# A nanobody against a bacterial DUF5069 protein

The surface covered by this nanobody, on a bacterial DUF5069 domain-containing protein, was largely helical. One part displayed leucine, phenylalanine, valine and tryptophan side chains. Beside it, a loop led into a helix bearing positively charged arginines.

Target sequence: MDLRTSRPRSPYATVGGIRFLPRTIDKMRAHLSGTAGDYVAHTGASRTIFRLFGISSGTFEEIVKANQTDEEILVALMGVKKLTPAEIDRFSNGLFMRVACWWLRNDCDPS

Starting nanobody: QVQLQESGGGLVMTGGSLRLSCAVSGRTSSTGFYAWFRQAPGKEREFVSGMFPFDDTTYSADSVKDRFTISRDKTKNTVYLQMNSLKPEDTAVYYCAAMGPSGYDTDSLEGLFQYWGQGTQVTVSS

In silico complex, binder last:
Amino acid sequence: MDLRTSRPRSPYATVGGIRFLPRTIDKMRAHLSGTAGDYVAHTGASRTIFRLFGISSGTFEEIVKANQTDEEILVALMGVKKLTPAEIDRFSNGLFMRVACWWLRNDCDPS
Amino acid sequence: QVQLQESGGGLVMTGGSLRLSCAVSGRTSSTGFYAWFRQAPGKEREFVSGMFPFDDTTYSADSVKDRFTISRDKTKNTVYLQMNSLKPEDTAVYYCAAMGPSGYDTDSLEGLFQYWGQGTQVTVSS
Repeated sequence: MDLRTSRPRSPYATVGGIRFLPRTIDKMRAHLSGTAGDYVAHTGASRTIFRLFGISSGTFEEIVKANQTDEEILVALMGVKKLTPAEIDRFSNGLFMRVACWWLRNDCDPS
Repeated sequence: QVQLQESGGGLVMTGGSLRLSCAVSGRTSSTGFYAWFRQAPGKEREFVSGMFPFDDTTYSADSVKDRFTISRDKTKNTVYLQMNSLKPEDTAVYYCAAMGPSGYDTDSLEGLFQYWGQGTQVTVSS
């Protein structure tokens, strides 16, 4: 993915009910390809995903590098820390995520 | 750039009411979310209440949601916090805050806010 010429997925998008995760994966994929542009994959709002799973940004990078699909990445993440439906709901529908998603709502792939 | 100036703080008895005002000036077309935060002595600054400028949606911390109401007067470019049924634990410096173009790349709610006022003291006595 080349984020110098396109935008990541919507902050509202989910994988396994986890909001922001598709966007966080897009940014990391672009980073691994040297095409992240102005997007930052290891810091900023992406840290909320790393904190949710109790991992470093480097561990997340290795998981993304080793897996082809969003679903495979989620399986690997759940292998590090299994999240309950309640934990996912508190993360995806909490105040921080609602405000962040609203602010980023137009900084995403228009499709 | 946006400038925020709080007013309306003061001393009030338990059970009383205050209305805080936040005058907003500068380039407001780029601000999206307005909020009130507060900081009590020896505590971290905490979110109190916030609102989106484009609809009636508001958010309040659980500790204040039945007592405090955020509102906005677009013609005066002013954000308000109506505080009712005040308690001693509401004693704090209250800050008005606004989001800016670059505040969203952060992992904390407070970090989403680029513009801050100097604060206004609210003291609730028993």

Residues are numbered sequentially along each chain, without an antibody numbering scheme. At the start, the binder's three complementarity-determining regions (CDRs) and its framework residue F47 gathered around target L95 to W103, while part of CDR3 reached across to target G44, A45, R47 and R51. All structures and outcomes described here were predicted by computation, and none was measured.

## The hydrophobic helix

Round 1 made L112F in CDR3. As a result, predicted affinity toward the target rose, and this design became the current lead. The leucine had rested against target F96 and V99, and the phenylalanine kept those partners while extending to A100 and W103. The larger ring probably filled this hydrophobic surface more completely. Elsewhere, binder D107 gained a salt bridge to target R47.

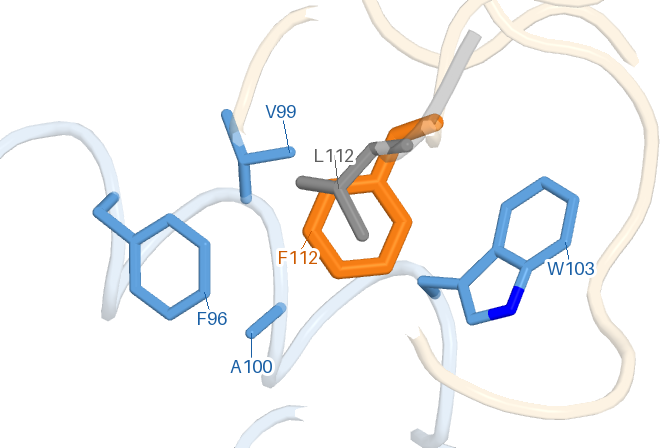
L112F beside target F96, V99, A100 and W103, with the old side chain in gray, the new one in orange and target residues in blue. These views use one predicted model apiece and draw its polar contacts as dashes; the description keeps to bonds found in a majority of the models.

Round 2 combined Y59D in CDR2 with F112I, which together decreased the binder's predicted affinity and were not kept. At position 59, a salt bridge to target R98 replaced the tyrosine's packing and hydrogen bond with that arginine. The isoleucine reached only target F96 and V99, as leucine had. Binder F52 also lost target W102, and binder D55 lost its salt bridge to R98.

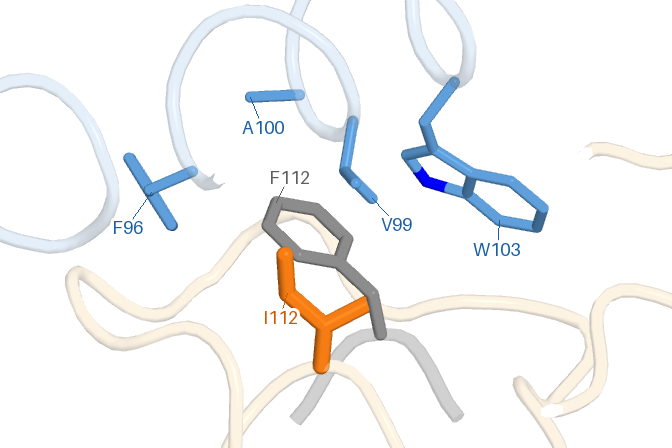
F112I with target F96, V99, A100 and W103.

Round 3 tested Y59D alone. Its predicted effect on binding was essentially null, and the current lead retained tyrosine. The aspartate again lay against target L95 and paired with R98, while nearby binder residues exchanged partners: F52, for example, gained target L95 but lost R98 and W102. These changes apparently balanced out, which pointed to F112I as the likely cause of the loss in round 2.

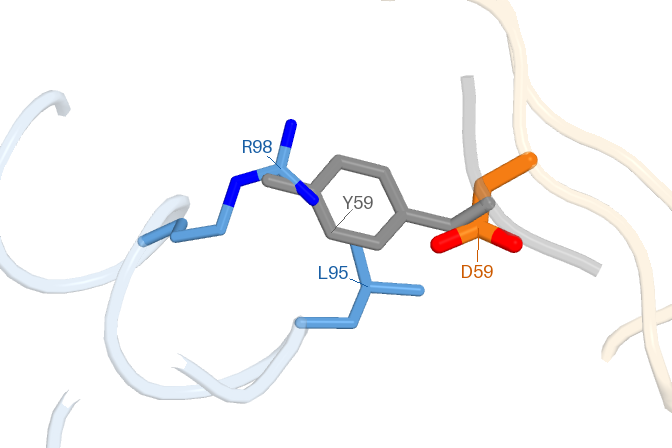
Y59D with target L95 and R98.

Round 4 grafted F112A onto the current lead and greatly loosened its modelled grip, so the edit was dropped. The variant could not be placed on the target with confidence, leaving its contacts uncertain. A methyl group presumably could not replace a ring that had spanned target F96, V99, A100 and W103.

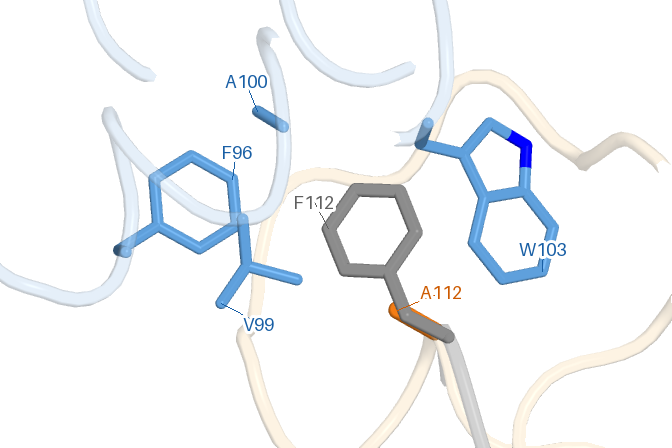
F112A with target F96, V99, A100 and W103.

## The CDR2 edge and the polar patch

Round 5 introduced F54D/T106S, in CDR2 and CDR3 respectively. Predicted affinity was gained as a result, and both edits entered the current lead. Binder F54 had leaned on target W102, which the aspartate only grazed. The serine preserved threonine's main-chain hydrogen bond with target A45. These contacts did not explain the gain, and this round alone could not assign it to either edit.

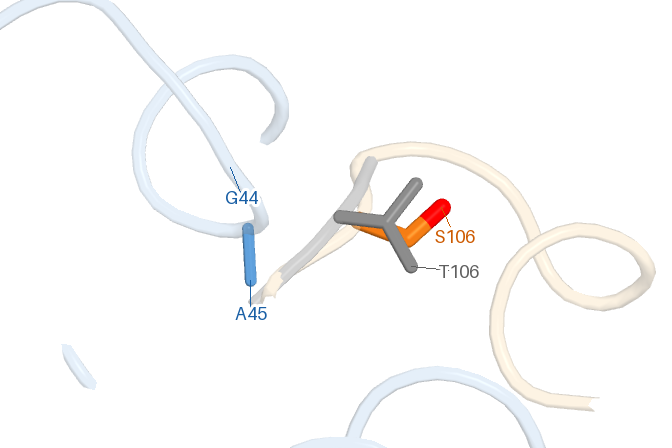
T106S beside target G44 and A45.

In round 6, the S106G change decreased the binder's computed affinity, and serine stayed. Glycine gave up the backbone hydrogen bond with target A45 and merely brushed G44, A45 and F96. Binder D105 formed its own main-chain bond to A45 but lost its packing against G44. The added flexibility of glycine may have let this stretch of CDR3 slip out of position.

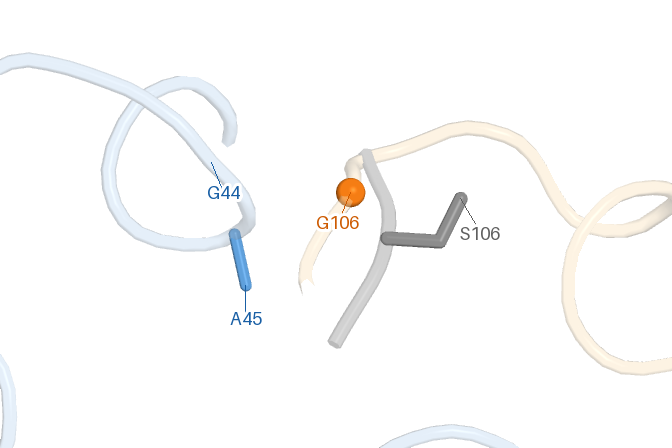
S106G beside target G44 and A45.

Round 7 tried D107N, one position along CDR3. The predicted effect was strongly unfavorable, and the edit was discarded. The aspartate had formed salt bridges with target R47 and R51, as well as a hydrogen bond from its backbone to R51. Asparagine kept only the packing against R47. Because the amide is nearly the same size as the carboxylate, the missing negative charge was the likely cause.

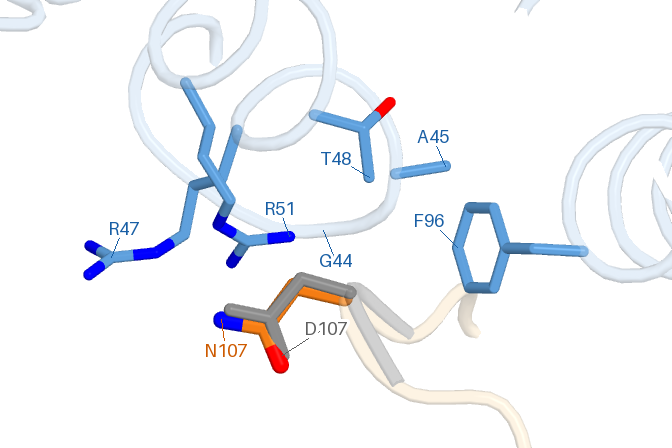
D107N among target residues including R47, T48 and R51.

Round 8 placed D107Y on the current lead, sharply weakening its predicted hold, and aspartate was retained. The tyrosine lay against target R47 but made none of the aspartate's polar contacts with the arginines. Neither its larger surface nor a new salt bridge between binder D105 and target K27 appeared to compensate.

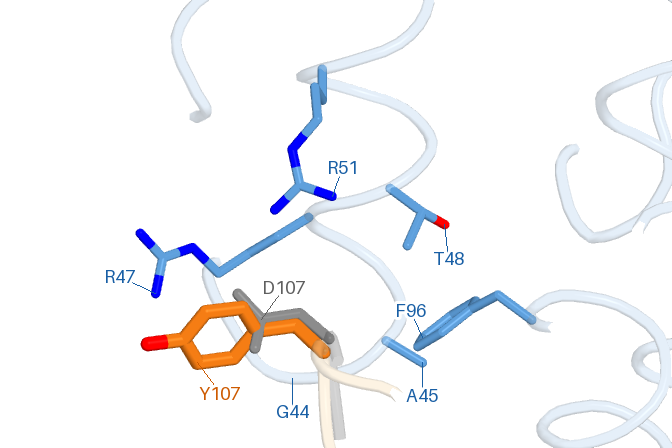
D107Y among target residues including R47, R51 and F96.

## The CDR1 rim

Round 9 made G32A in CDR1. Predicted affinity was neither gained nor lost to any clear degree, so glycine remained. The glycine had only skimmed target W102, and alanine had no consistent partner. Binder F33 and P53 gained contact with W102, and binder Y59 with target R98, while F33 left target L95 and binder D55 lost its salt bridge to R98. The rearrangement seemed to be an even trade.

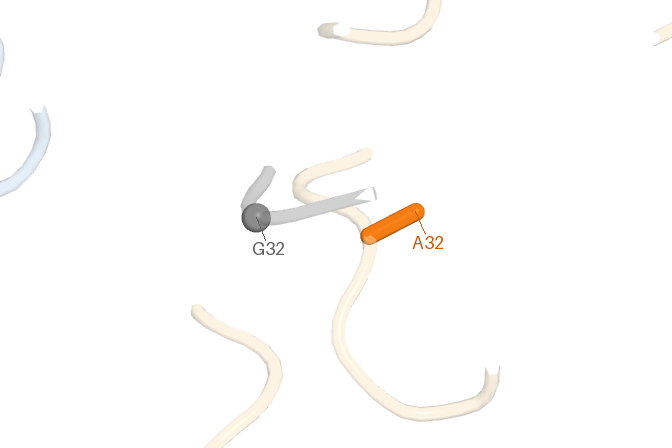
G32A, with the old binder laid onto the new pose.

In round 10, the neighboring T31I change increased the binder's predicted affinity and was carried forward. Threonine had made no lasting contact, and isoleucine only just reached target W102. However, the backbones of binder P101 and S102 gained hydrogen bonds to target W103, and binder F52 settled against target L95. The benefit may therefore have been indirect, arising from how the loops sat on the helix.

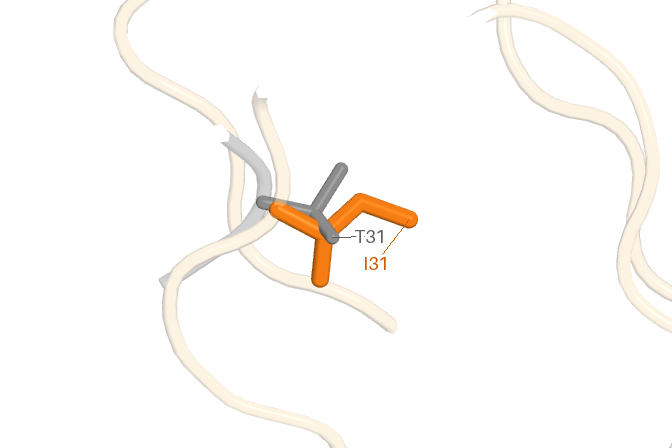
T31I, with no target residue close enough to be drawn.

## CDR3 at the target's loop and arginines

Round 11 applied D107N to the current lead, now containing I31. Its effect on computed binding was again strongly unfavorable, and it was rejected. The salt bridges to target R47 and R51 and the backbone bond to R51 disappeared, leaving only packing against R47. The bonds from binder P101 and S102 to target W103 went too. The improvement in CDR1 had evidently not made the charge dispensable.

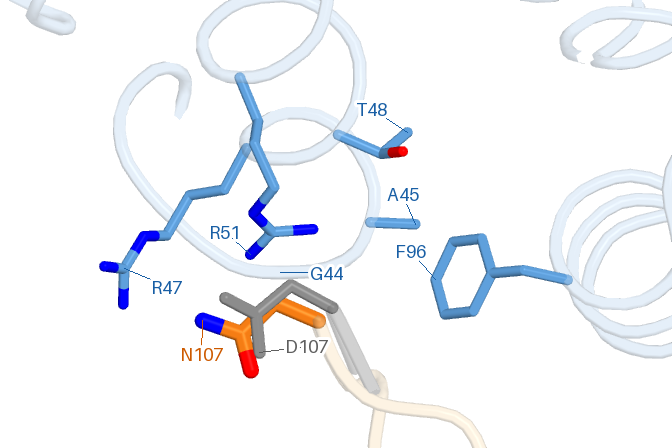
D107N with target residues including A45, R47 and R51.

Round 12 grafted on the reversion S106T, which left the modelled grip about unchanged, and the current lead kept serine. Either residue made the main-chain bond with target A45, although with threonine, binder D105 lost contact with target W103 and binder D107 lost its backbone bond to target R51. This near equivalence suggested that F54D had supplied the gain in round 5, though the comparison was made in a later design.

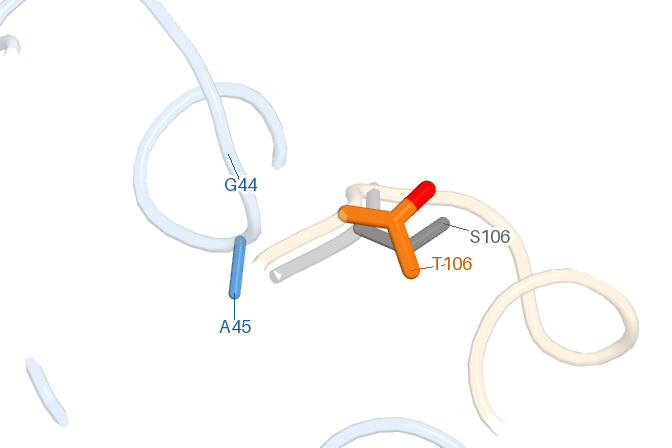
S106T beside target G44 and A45.

Round 13 introduced D107S. As a result, predicted affinity fell, though less than with asparagine or tyrosine, and the edit was set aside. Serine lost the salt bridges but still touched target R47, kept the backbone bond to R51 and added a side-chain hydrogen bond to that arginine. A small hydroxyl thus seemed to recover part of what the carboxylate had provided.

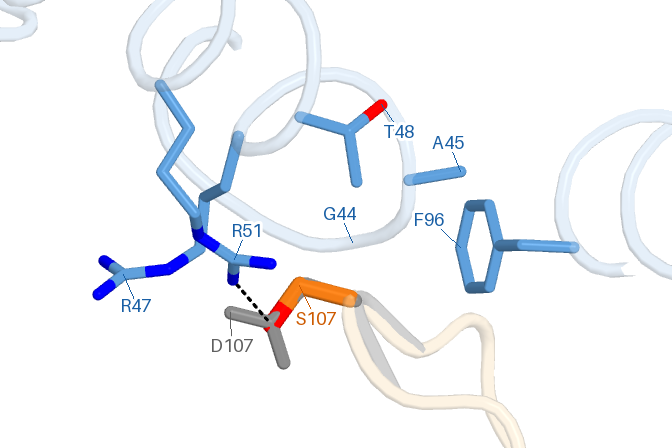
D107S with target residues including R47, T48 and R51.

## CDR3 around the target's tryptophans

In round 14, the M99Q/Y104K changes in CDR3 decreased the binder's expected affinity, and neither was adopted. Binder M99 had lain across target V99, W102 and W103. Glutamine kept W102 and hydrogen-bonded to the backbone of V99, but gave up the other packing. At binder position 104, tyrosine and lysine alike made only glancing contact with W103, and binder S102 lost its bond to that tryptophan. Reduced hydrophobic contact was a plausible cause, but the edits were not tested separately.

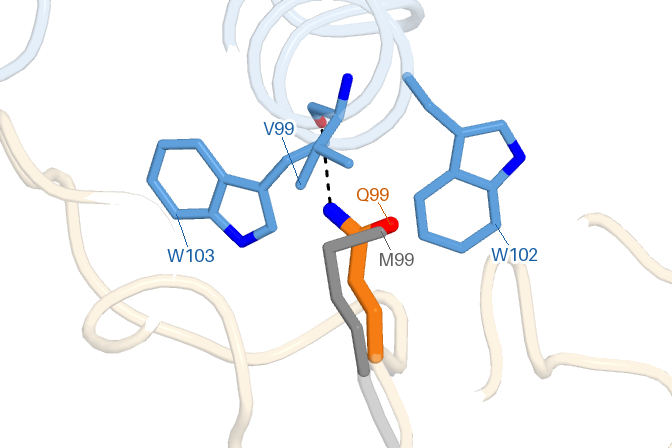
M99Q with target V99, W102 and W103.

Round 15 tested D105G in CDR3. The predicted effect was severely unfavorable, and the current lead stood. The aspartate had fitted against target G44 and W103 while hydrogen-bonding to the backbone of A45, whereas glycine scarcely met any of them. Binder P101 and S102 also lost their bonds to W103, suggesting that the side chain had helped brace the surrounding loop.

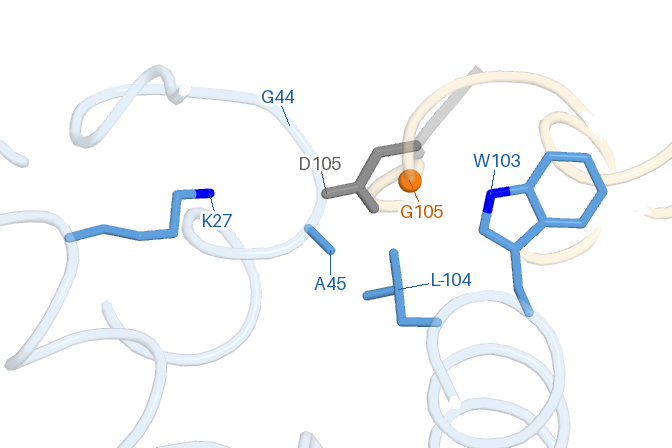
D105G with target K27, G44, A45, W103 and L104.

Round 16 added G103P to CDR3 and loosened the predicted grip, so glycine was kept. Proline pressed against target W103, which glycine had hardly reached, but binder P101 lost its backbone hydrogen bond to the same tryptophan. Proline restricts backbone geometry, and that constraint may have cost more than the new packing returned.

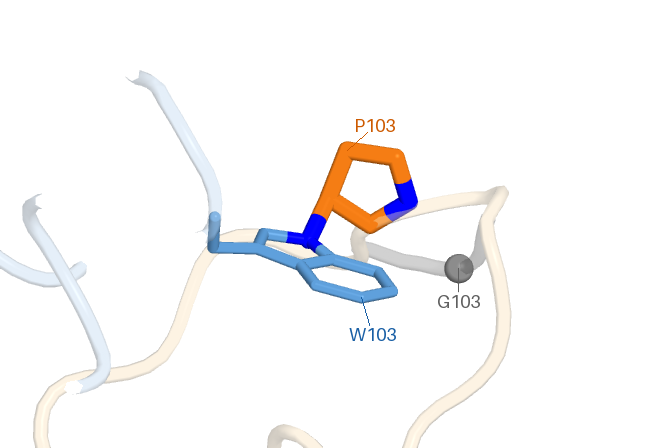
G103P beside target W103.

Round 17 made F113M near the end of CDR3. Predicted affinity rose as a result, and the edit joined the current lead. Neither side chain touched the target consistently. Elsewhere, binder D105 gained contact with target L104 and binder L109 with target F96, while backbone bonds from binder P101 to target W103 and from binder D107 to target R51 were lost. These mixed changes gave no clear explanation, although an indirect adjustment of the loop was possible.

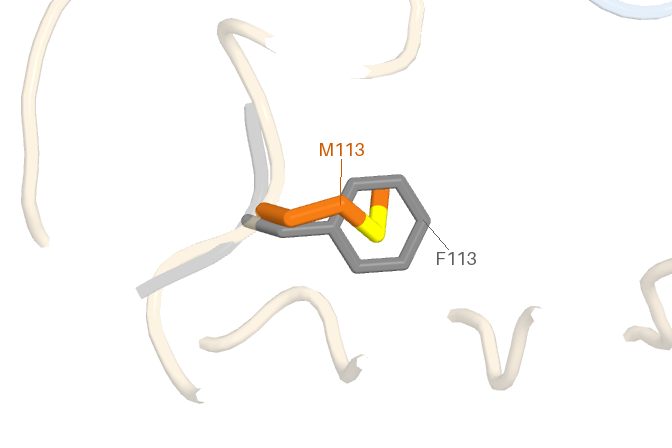
F113M, with no target residue near enough to be shown.

In round 18, the D105T change greatly decreased the binder's predicted affinity and was not retained. Threonine preserved the hydrogen bond to the backbone of target A45 and the contact with L104, and it traded packing against G44 for A45 and W103. Binder D107 gained packing against target R51, but binder S106 lost its main-chain bond with A45. The branched, uncharged side chain may have displaced the neighboring backbone.

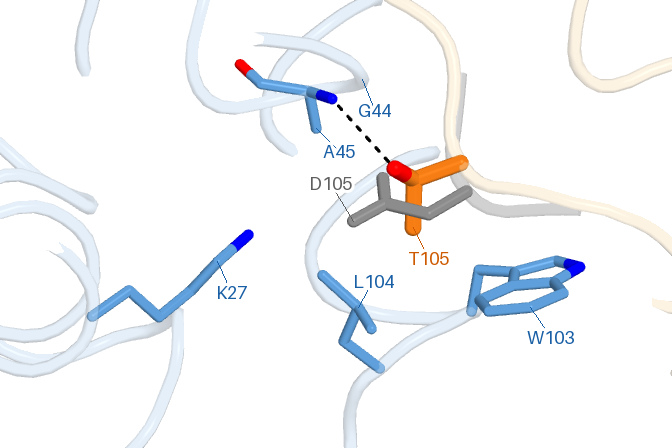
D105T with target K27, G44, A45, W103 and L104.

## The whole interface

The best design came from round 17 and carried T31I/F54D/T106S/L112F/F113M. Its predicted binding was far better than that of the starting nanobody, and its interface was modelled with confidence.

Final sequence: QVQLQESGGGLVMTGGSLRLSCAVSGRTSSIGFYAWFRQAPGKEREFVSGMFPDDDTTYSADSVKDRFTISRDKTKNTVYLQMNSLKPEDTAVYYCAAMGPSGYDSDSLEGFMQYWGQGTQVTVSS

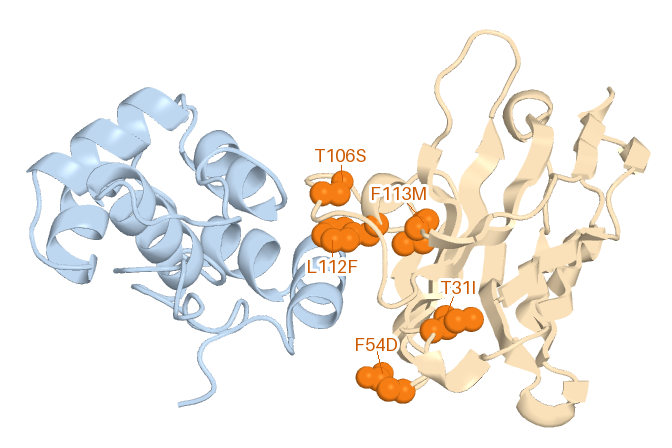
The final complex, with the target in pale blue, the binder in pale orange and side chains that differ from the start as orange spheres.

On the hydrophobic helix, the predictions favored an aromatic ring at binder position 112, where phenylalanine covered target F96, V99, A100 and W103. Binder F33, F47, F52, Y59, M99 and L109 completed the largely nonpolar cover. At its edge, binder D54 and D55 paired with target R98 in the final model. Isoleucine at binder position 31 and methionine at 113 were also favored, apparently through indirect effects.

At the polar patch, the predictions favored aspartate at binder position 107, facing target R47 and R51, and aspartate at 105, against target G44 and A45. Between them, either serine or threonine at 106 supported the main-chain bond to A45. The changes to avoid were smaller aliphatic residues at 112, uncharged replacements at 105 or 107, glycine at 106, proline at 103 and the M99Q/Y104K pair. Added packing was no guarantee of better predicted binding when it came at the expense of the backbone hydrogen bonds of CDR3.